Design review of a nanobody against GSK3B-interacting protein

Target, GSK3B-interacting protein: METDCNPMELSSMSGFEEGSELNGFEGTDMKDMRLEAEAVVNDVLFAVNNMFVSKSLRCADDVAYINVETKERNRYCLELTEAGLKVVGYAFDQVDDHLQTPYHETVYSLLDTLSPAYREAFGNALLQRLEALKRDGQS

Starting nanobody, numbered sequentially along the chain: QLQLVESGGGLVQAGGSMRLSCAASGSIIRSLMGWHRQAPGKQRELVAAIFPGIIDYDDSVKGRFTISRDNTKNTVYLQMNSLKVEDTAVYYCARILGILDSPIYWGQGTQVTVSS

Modelled complex:
């Protein structure tokens, strides 16, 4: 019961700094793929036709699945784990266990390989943000 | 709460090398990270920026400085080689969460002094 929700580390001990409101830190202490998947979708939704966390496939602290339709109208099912993201199907909510696709550390790397329209839209947004960063630094 | 802690600064002889680190309090995998510097009497300027698949350098440091990151440690590095006296500045770590319209978060800075 050391680092869990138990007050042992949350226990009455003063060294039990668990009072640093770990509920507000849920994503900082342990990776939760449910939360990570939603963050990934929110990051890149503007650059694809549709993207959402699967409601029918497993969604847990160690794995989540994300459906994406690119602007080219290609559909993919992506698996998200601590290892990263990979294509697991070529339709929404499709998992093909025999499919061998490379892992990507980030959704950006993966979508770059799948969608020229994504690459253009996200690349333009990133360039604008880099330019803003340069201007703020020169103030 | 986003926190950025820079370390690794100090005094170094011209021509020498130094490595700065910036530890973030949360995941940096989706962040645009950067190093800025401010020399005495000058405006703060971007030195280098990194995002997955993208690295950008100011022209004055190209070929001498290398930005890198370790996502498992949530840390960004600036390797500075062939240091010059004009590289003397306070170096600040910067973080932008996501790409769209997020605020810039700054570290407190670390002093780098290059002596001739």
């Amino acid at each position: 019961m050391e680092t869990d929700c138990n007050p042992m580390e949350l226990s009455s001990m003063s060294g039990f700094e668990e009072g640093s409101e770990l509920n507000g830190f849920e994503g900082t202490d342990m990776k939760d793929m449910r939360l990570e998947a939603e963050a990934v979708v929110n990051d890149v939704l503007f650059a694809v036709n549709n993207m959402f966390v699967s409601k029918s496939l497993r969604c847990a602290d160690d794995v989540a699945y994300i459906n994406v339709e690119t602007k080219e109208r290609n559909r993919y099912c992506l698996e998200l784990t601590e290892a990263g993201l990979k294509v697991v199907g070529y339709a929404f909510d499709q998992v093909d266990d025999h499919l061998q696709t490379p892992y990507h550390e980030t959704v950006y790397s993966l979508l770059d390989t799948l969608s020229p329209a994504y690459r253009e839209a996200f690349g333009n947004a990133l360039l604008q943000r880099l330019e803003a960063l340069k201007r703020d630094g020169q103030s | 709460q986003l926190q950025l802690v820079e370390s690794g600064g100090g005094l170094v002889q011209a021509g020498g090398s130094m490595r700065l680190s910036c530890a973030a309090s949360g995941s940096i995998i989706r962040s645009l990270m950067g190093w800025h510097r401010q020399a005495p009497g000058k405006q703060r300027e971007l030195v280098a920026a990194i995002f997955p698949g993208i690295i950008d350098y100011d022209d004055s440091v190209k070929g001498r400085f290398t930005i890198s990151r370790d996502n498992t440690k949530n840390t960004v590095y600036l390797q500075m080689n062939s240091l010059k006296v004009e590289d003397t500045a306070v170096y600040y770590c910067a973080r932008i969460l996501g790409i769209l319209d997020s605020p810039i978060y700054w570290g407190q800075g670390t002093q780098v002094t290059v002596s001739s």

All structures and binding effects here are computed estimates that still need to be confirmed by experiment.

1. The first variant makes the mutation R30I in CDR1, and I'd call it a loser for predicted binding, by a wide margin. In the starting design, R30 forms salt bridges with target E36 and D43 and rests against target Y108. With isoleucine there, no reliable complex emerges. Isoleucine is shorter and uncharged, so the likely cost is the loss of both links to this acidic patch. The starting design remains the current lead.

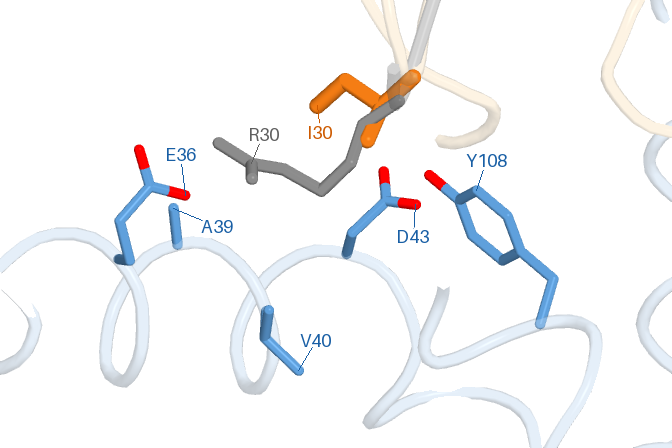
R30I, with the old side chain in gray, the new one in orange, and target E36, A39, V40, D43 and Y108 in blue. Only one of the repeated predictions is pictured each time, with dashes for its possible hydrogen bonds; only those that persist from model to model count as bonds in the text.

2. P52D, in CDR2, is a predicted gain for binding. The proline lies against target T106 and Y108. Aspartate keeps both contacts and adds a hydrogen bond to T106, which a proline side chain cannot make. A short, polar group seems well suited to a spot beside a threonine. P52D is carried forward in the current lead.

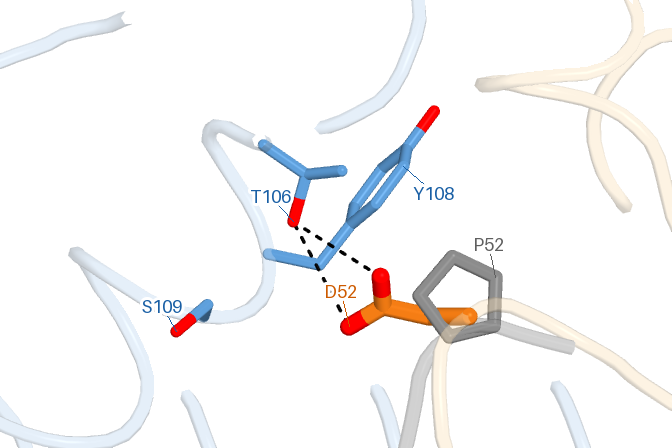
P52D beside target T106, Y108 and S109.

3. With R30Y in CDR1, D52H in CDR2 and I104Q in CDR3, the modelled complex seems far more loosely bound. In the current lead, R30 pairs with target E36 and D43, D52 hydrogen-bonds to target T106, and I104 touches target L133. The variant cannot be placed on the target with any certainty. Removing the arginine again could be enough to explain this, but the three effects cannot be separated. None of the mutations is kept.

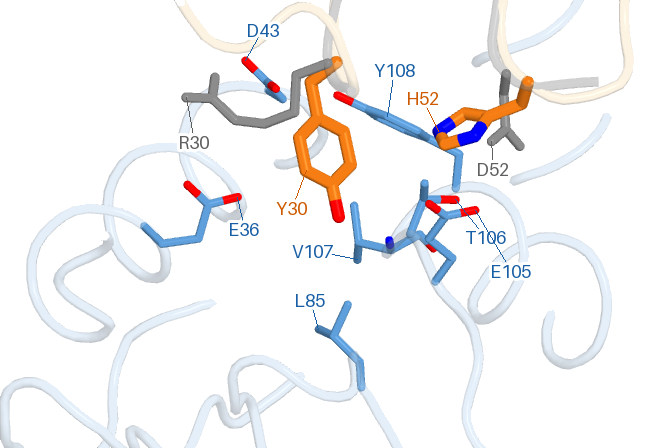
R30Y and D52H laid onto the earlier design's pose, near target E36, D43, T106 and Y108.

4. This variant combines A49L in CDR2 with I99R and S102L in CDR3. Basically, the set pushes predicted binding sharply downward. Beforehand, A49 only grazes target L130, I99 sits against target F122, A125 and L126, and the backbone of S102 hydrogen-bonds to target R129. Afterward there is no dependable binding mode to inspect. I99R is a reasonable suspect, because it brings a positive charge to a hydrophobic patch near a target arginine, though either new leucine may also contribute. The current lead stands.

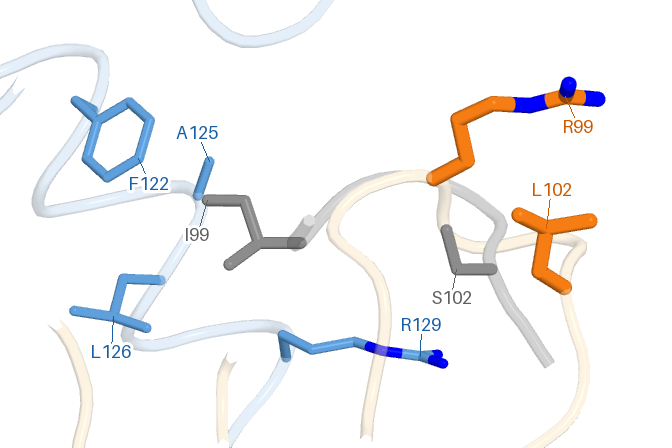
I99R and S102L laid onto the earlier design's pose, with target F122, A125, L126 and R129.

5. The variant carrying L32E in CDR1 with I96Y and I99W in CDR3 is predicted to bind the target much less strongly than the current lead. All three original side chains meet one helical stretch of the target: L32 at L130 and L133, I96 at R129 and L133, and I99 at F122, A125 and L126. The variant finds no convincing fit. A charge beside the target's leucines and two bulky rings in place of isoleucines could each disturb this surface, so no single mutation takes the blame. All three are dropped.

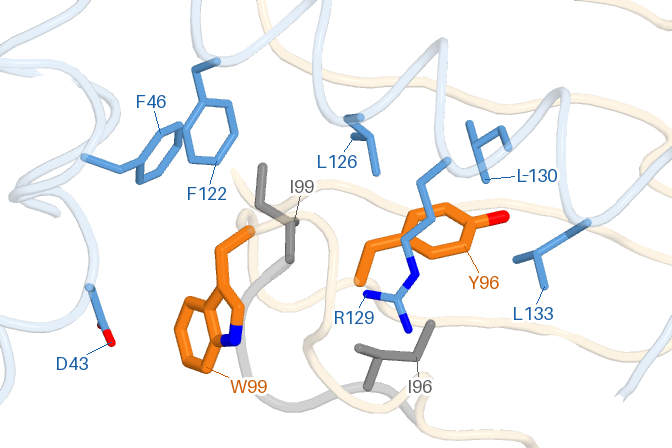
I99W and I96Y among target residues including F46, F122, L126, R129 and L133.

6. Next come R30G, D52Q and I96W, one in each CDR. I'd call the combination a heavy loser for predicted binding. Glycine gives up the salt bridges to target E36 and D43 and only brushes target T106 and Y108. Q52 still hydrogen-bonds to target T106 but loses the aspartate's packing, while W96 keeps target L133 and loses target R129. The nanobody also shifts: its Y57 gains a backbone hydrogen bond to target K134 and its I99 reaches target Y108, but its I29, L32 and R44 part from target T106, L133 and G137, respectively. The new contacts apparently fall well short of replacing the old ones, and the variant is set aside.

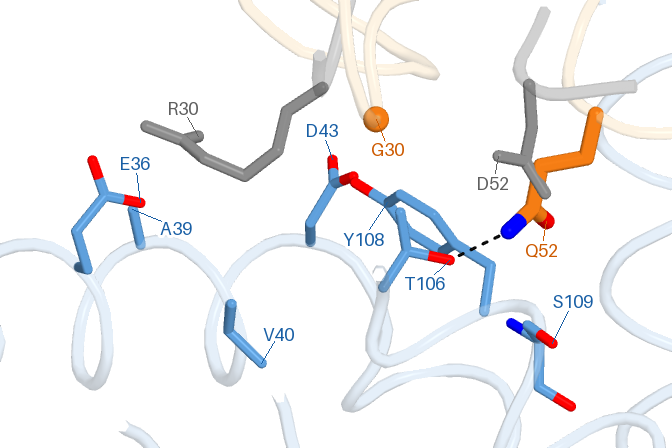
R30G and D52Q with target residues including E36, D43, T106 and Y108.

7. L32D, alone in CDR1, is a large loss for predicted binding. The leucine makes hydrophobic contact with target L130 and L133, whereas the aspartate variant has no well-defined position on the target. A carboxylate here would probably have to shed water, with little in return from two leucines. The current lead keeps L32.

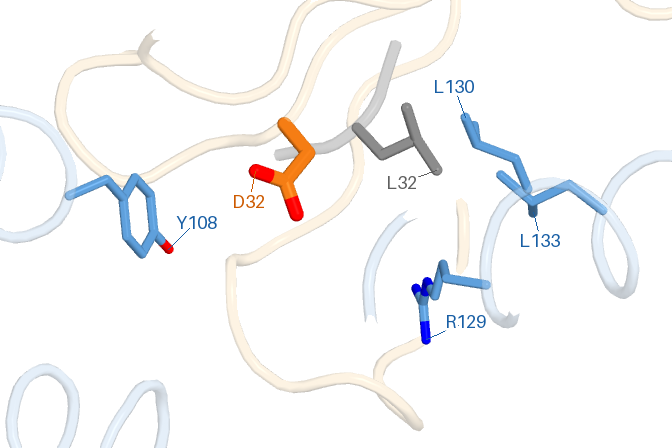
L32D with target Y108, R129, L130 and L133.

8. With G98S in CDR3, the modelled complex seems more tightly bound. Glycine and serine both make only glancing contact with target D43, so the local contacts do not explain the gain. Further along the loop, however, binder D101 acquires a backbone hydrogen bond to target R129. Serine is less flexible than glycine and may favor a loop shape that allows this bond. G98S joins P52D in the current lead.

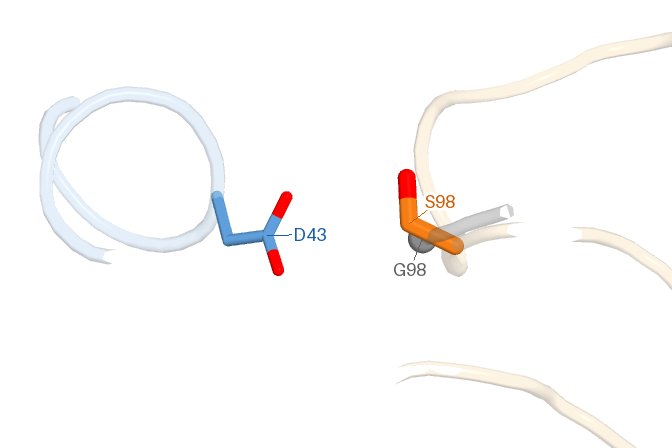
G98S beside target D43.

9. Basically, D52W in CDR2 pushes computed binding a long way down. The aspartate touches target T106 and hydrogen-bonds to it. Tryptophan leaves that residue and lies against target Y108 and S109, while binder L32 picks up a contact with target L126. The extra nonpolar surface seems a poor exchange for a compact, charged group at T106. D52 stays.

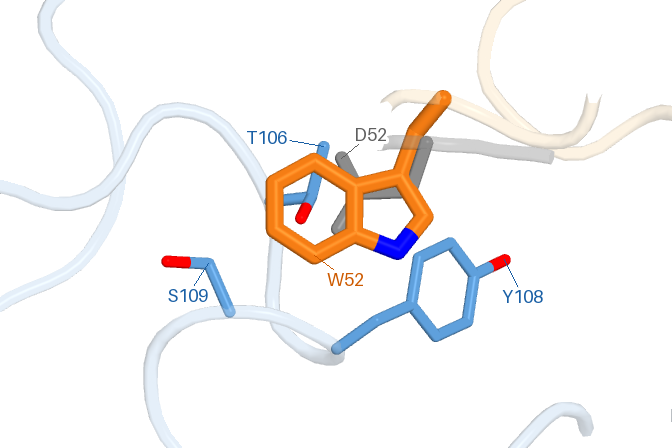
D52W with target T106, Y108 and S109.

10. The I99Y variant, changed in CDR3, is expected to bind far less strongly than the current lead. I99 nestles against target F122, L126 and R129, and with tyrosine no trustworthy arrangement of the two proteins is found. An aromatic ring might look like a natural partner for target F122, but tyrosine is longer, flatter and tipped with a hydroxyl. This site probably prefers a compact aliphatic side chain, which also fits the earlier variants containing I99R and I99W. The mutation is not kept.

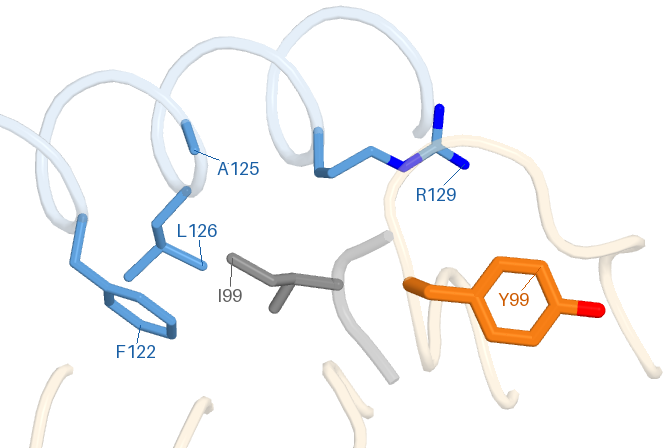
I99Y laid onto the earlier design's pose, with target F122, A125, L126 and R129.

11. R30Y, F51Y and I99Y put a tyrosine in each CDR, and I'd call the trio a big loser for modelled binding. In the current lead, R30 forms a salt bridge with target D43 and touches target A39 and Y108. F51 lies among target Y108, F122 and L126, sharing the last two with binder I99. The variant's placement is too uncertain to assign contacts. Since I99Y is very costly alone and every replacement of R30 has fared badly, this says little about F51Y. The current lead is unchanged.

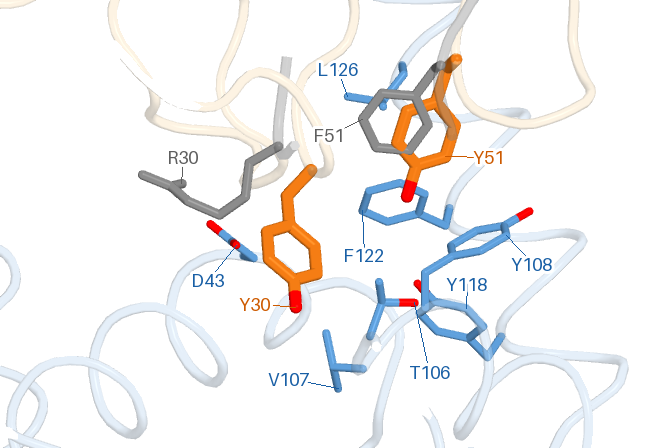
R30Y and F51Y near target D43, T106, Y108, F122 and L126.

12. L32E, now on its own in CDR1, is a major loss for predicted binding. L32 contacts target R129, L130 and L133, and the glutamate variant yields no credible complex. Glutamate reaches further than aspartate and could in principle pair with target R129, yet it too does very poorly. Both results suggest that this position, facing two target leucines, is unsuited to an acid. L32 is retained.

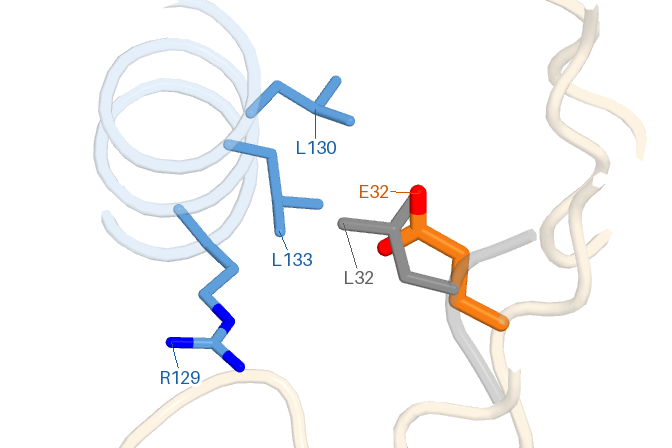
L32E with target R129, L130 and L133.

13. With F51H and I54T in CDR2 and I96E in CDR3, the computed complex seems more tightly bound. H51 keeps the phenylalanine's contacts with target Y108, F122 and L126, and T54 keeps the isoleucine's contact with target L126. Where I96 only skims target R129 and L133, E96 forms a salt bridge with the arginine and rests against the leucine. Meanwhile, binder L32 loses its close packing with target R129, L130 and L133. The salt bridge is the most visible candidate for the gain, but no variant isolates it. All three mutations enter the current lead.

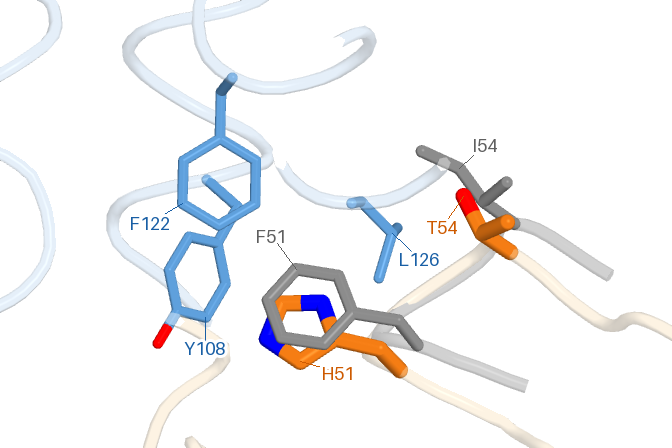
F51H and I54T with target Y108, F122 and L126.

14. Basically, D52Q in CDR2 pushes predicted binding steeply downward. Like aspartate, glutamine hydrogen-bonds to target T106 and touches both it and target Y108, so the direct contacts do not account for the drop. Elsewhere, binder framework residue N71 loses a hydrogen bond to target E105. A bond to T106 is evidently not sufficient, and aspartate's shorter reach or negative charge may matter as well. The current lead keeps D52.

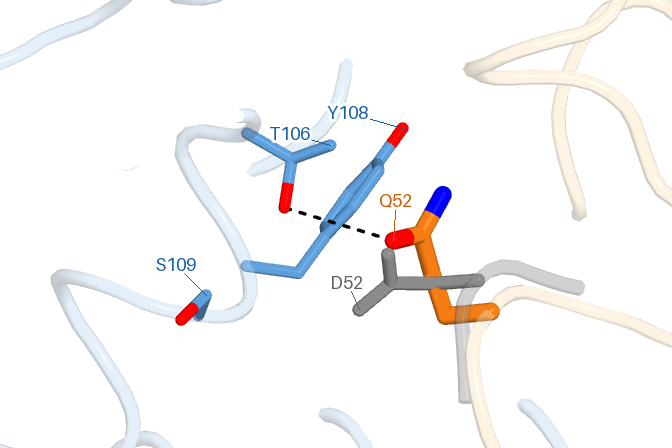
D52Q beside target T106, Y108 and S109.

15. The variant with G26D and L32V in CDR1 and S102R in CDR3 is predicted to bind less strongly than the current lead. Position 26 makes no lasting contact with the target before or after. L32 lightly touches target L126, R129, L130 and L133, and the shorter valine grazes only the last two. Serine and arginine at 102 both just brush target R129. Binder I99, L100 and I104 gain contacts with target F46, D43 and L133, respectively, so the contacts offer no clear reason for the decline. These mutations are not carried forward.

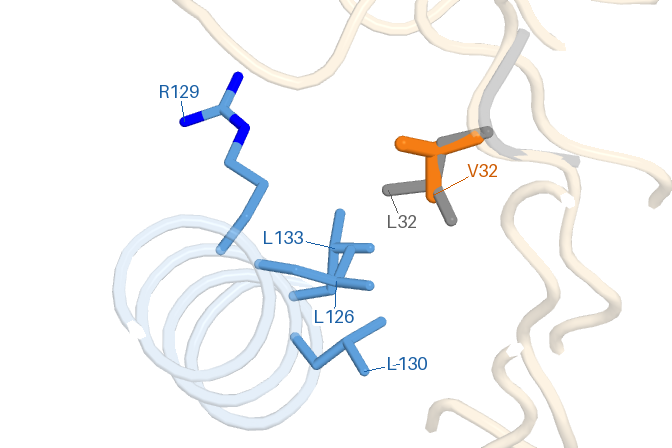
L32V with target L126, R129, L130 and L133.

The best design overall is variant 13, which carries F51H, P52D, I54T, I96E and G98S. It is predicted to bind far better than the starting nanobody, and its interface is modelled with confidence.

Final nanobody: QLQLVESGGGLVQAGGSMRLSCAASGSIIRSLMGWHRQAPGKQRELVAAIHDGTIDYDDSVKGRFTISRDNTKNTVYLQMNSLKVEDTAVYYCARELSILDSPIYWGQGTQVTVSS

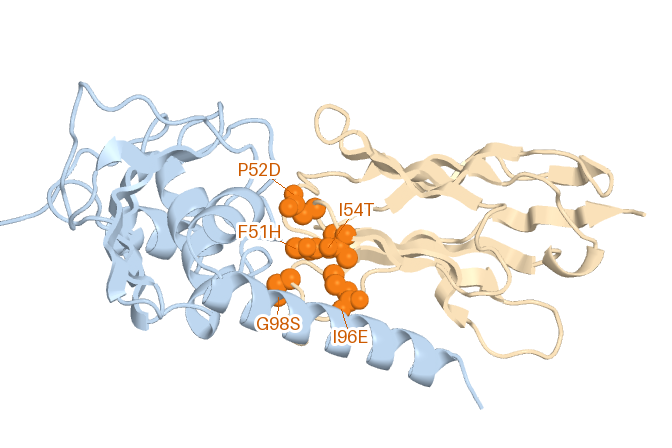
The whole final complex, with the target in pale blue, the binder in pale orange and the side chains that differ from the start as orange spheres.

The predictions favor a binder that covers the target's hydrophobic patch around Y108, F122 and L126 and surrounds it with well-placed charges. At binder position 30 they favor arginine, which in the final model pairs with target E36, lies against target Y108 and makes a backbone hydrogen bond to it. At 52 they favor aspartate, hydrogen-bonded to target T106, over proline, glutamine or tryptophan. At 99 they favor a compact hydrophobic side chain, with isoleucine resting on target F122, A125 and L126. Serine is preferred to glycine at 98, possibly for loop shape.

A glutamate at 96, paired with target R129, is favored together with H51 and T54, which keep contact with the hydrophobic patch; the evidence supports these three only as a set. The remaining contacts come from positions that no variant tests. Binder I29 meets target E105 and T106, binder N71 hydrogen-bonds to target E105, and binder L100 touches target F46. Binder L46 and D56 both engage target K134, the aspartate through a salt bridge.

The predictions argue against removing the arginine at 30, putting an acid at 32, exchanging D52 for a larger neutral residue, or placing tyrosine at 99. Tryptophan and arginine at 99 also look risky, though they appear only in combinations. Added bulk is not rewarded in these variants, and added charge depends on location: acids are favored where they find a polar partner, at 52 and 96, and strongly disfavored against the target's leucines at 32.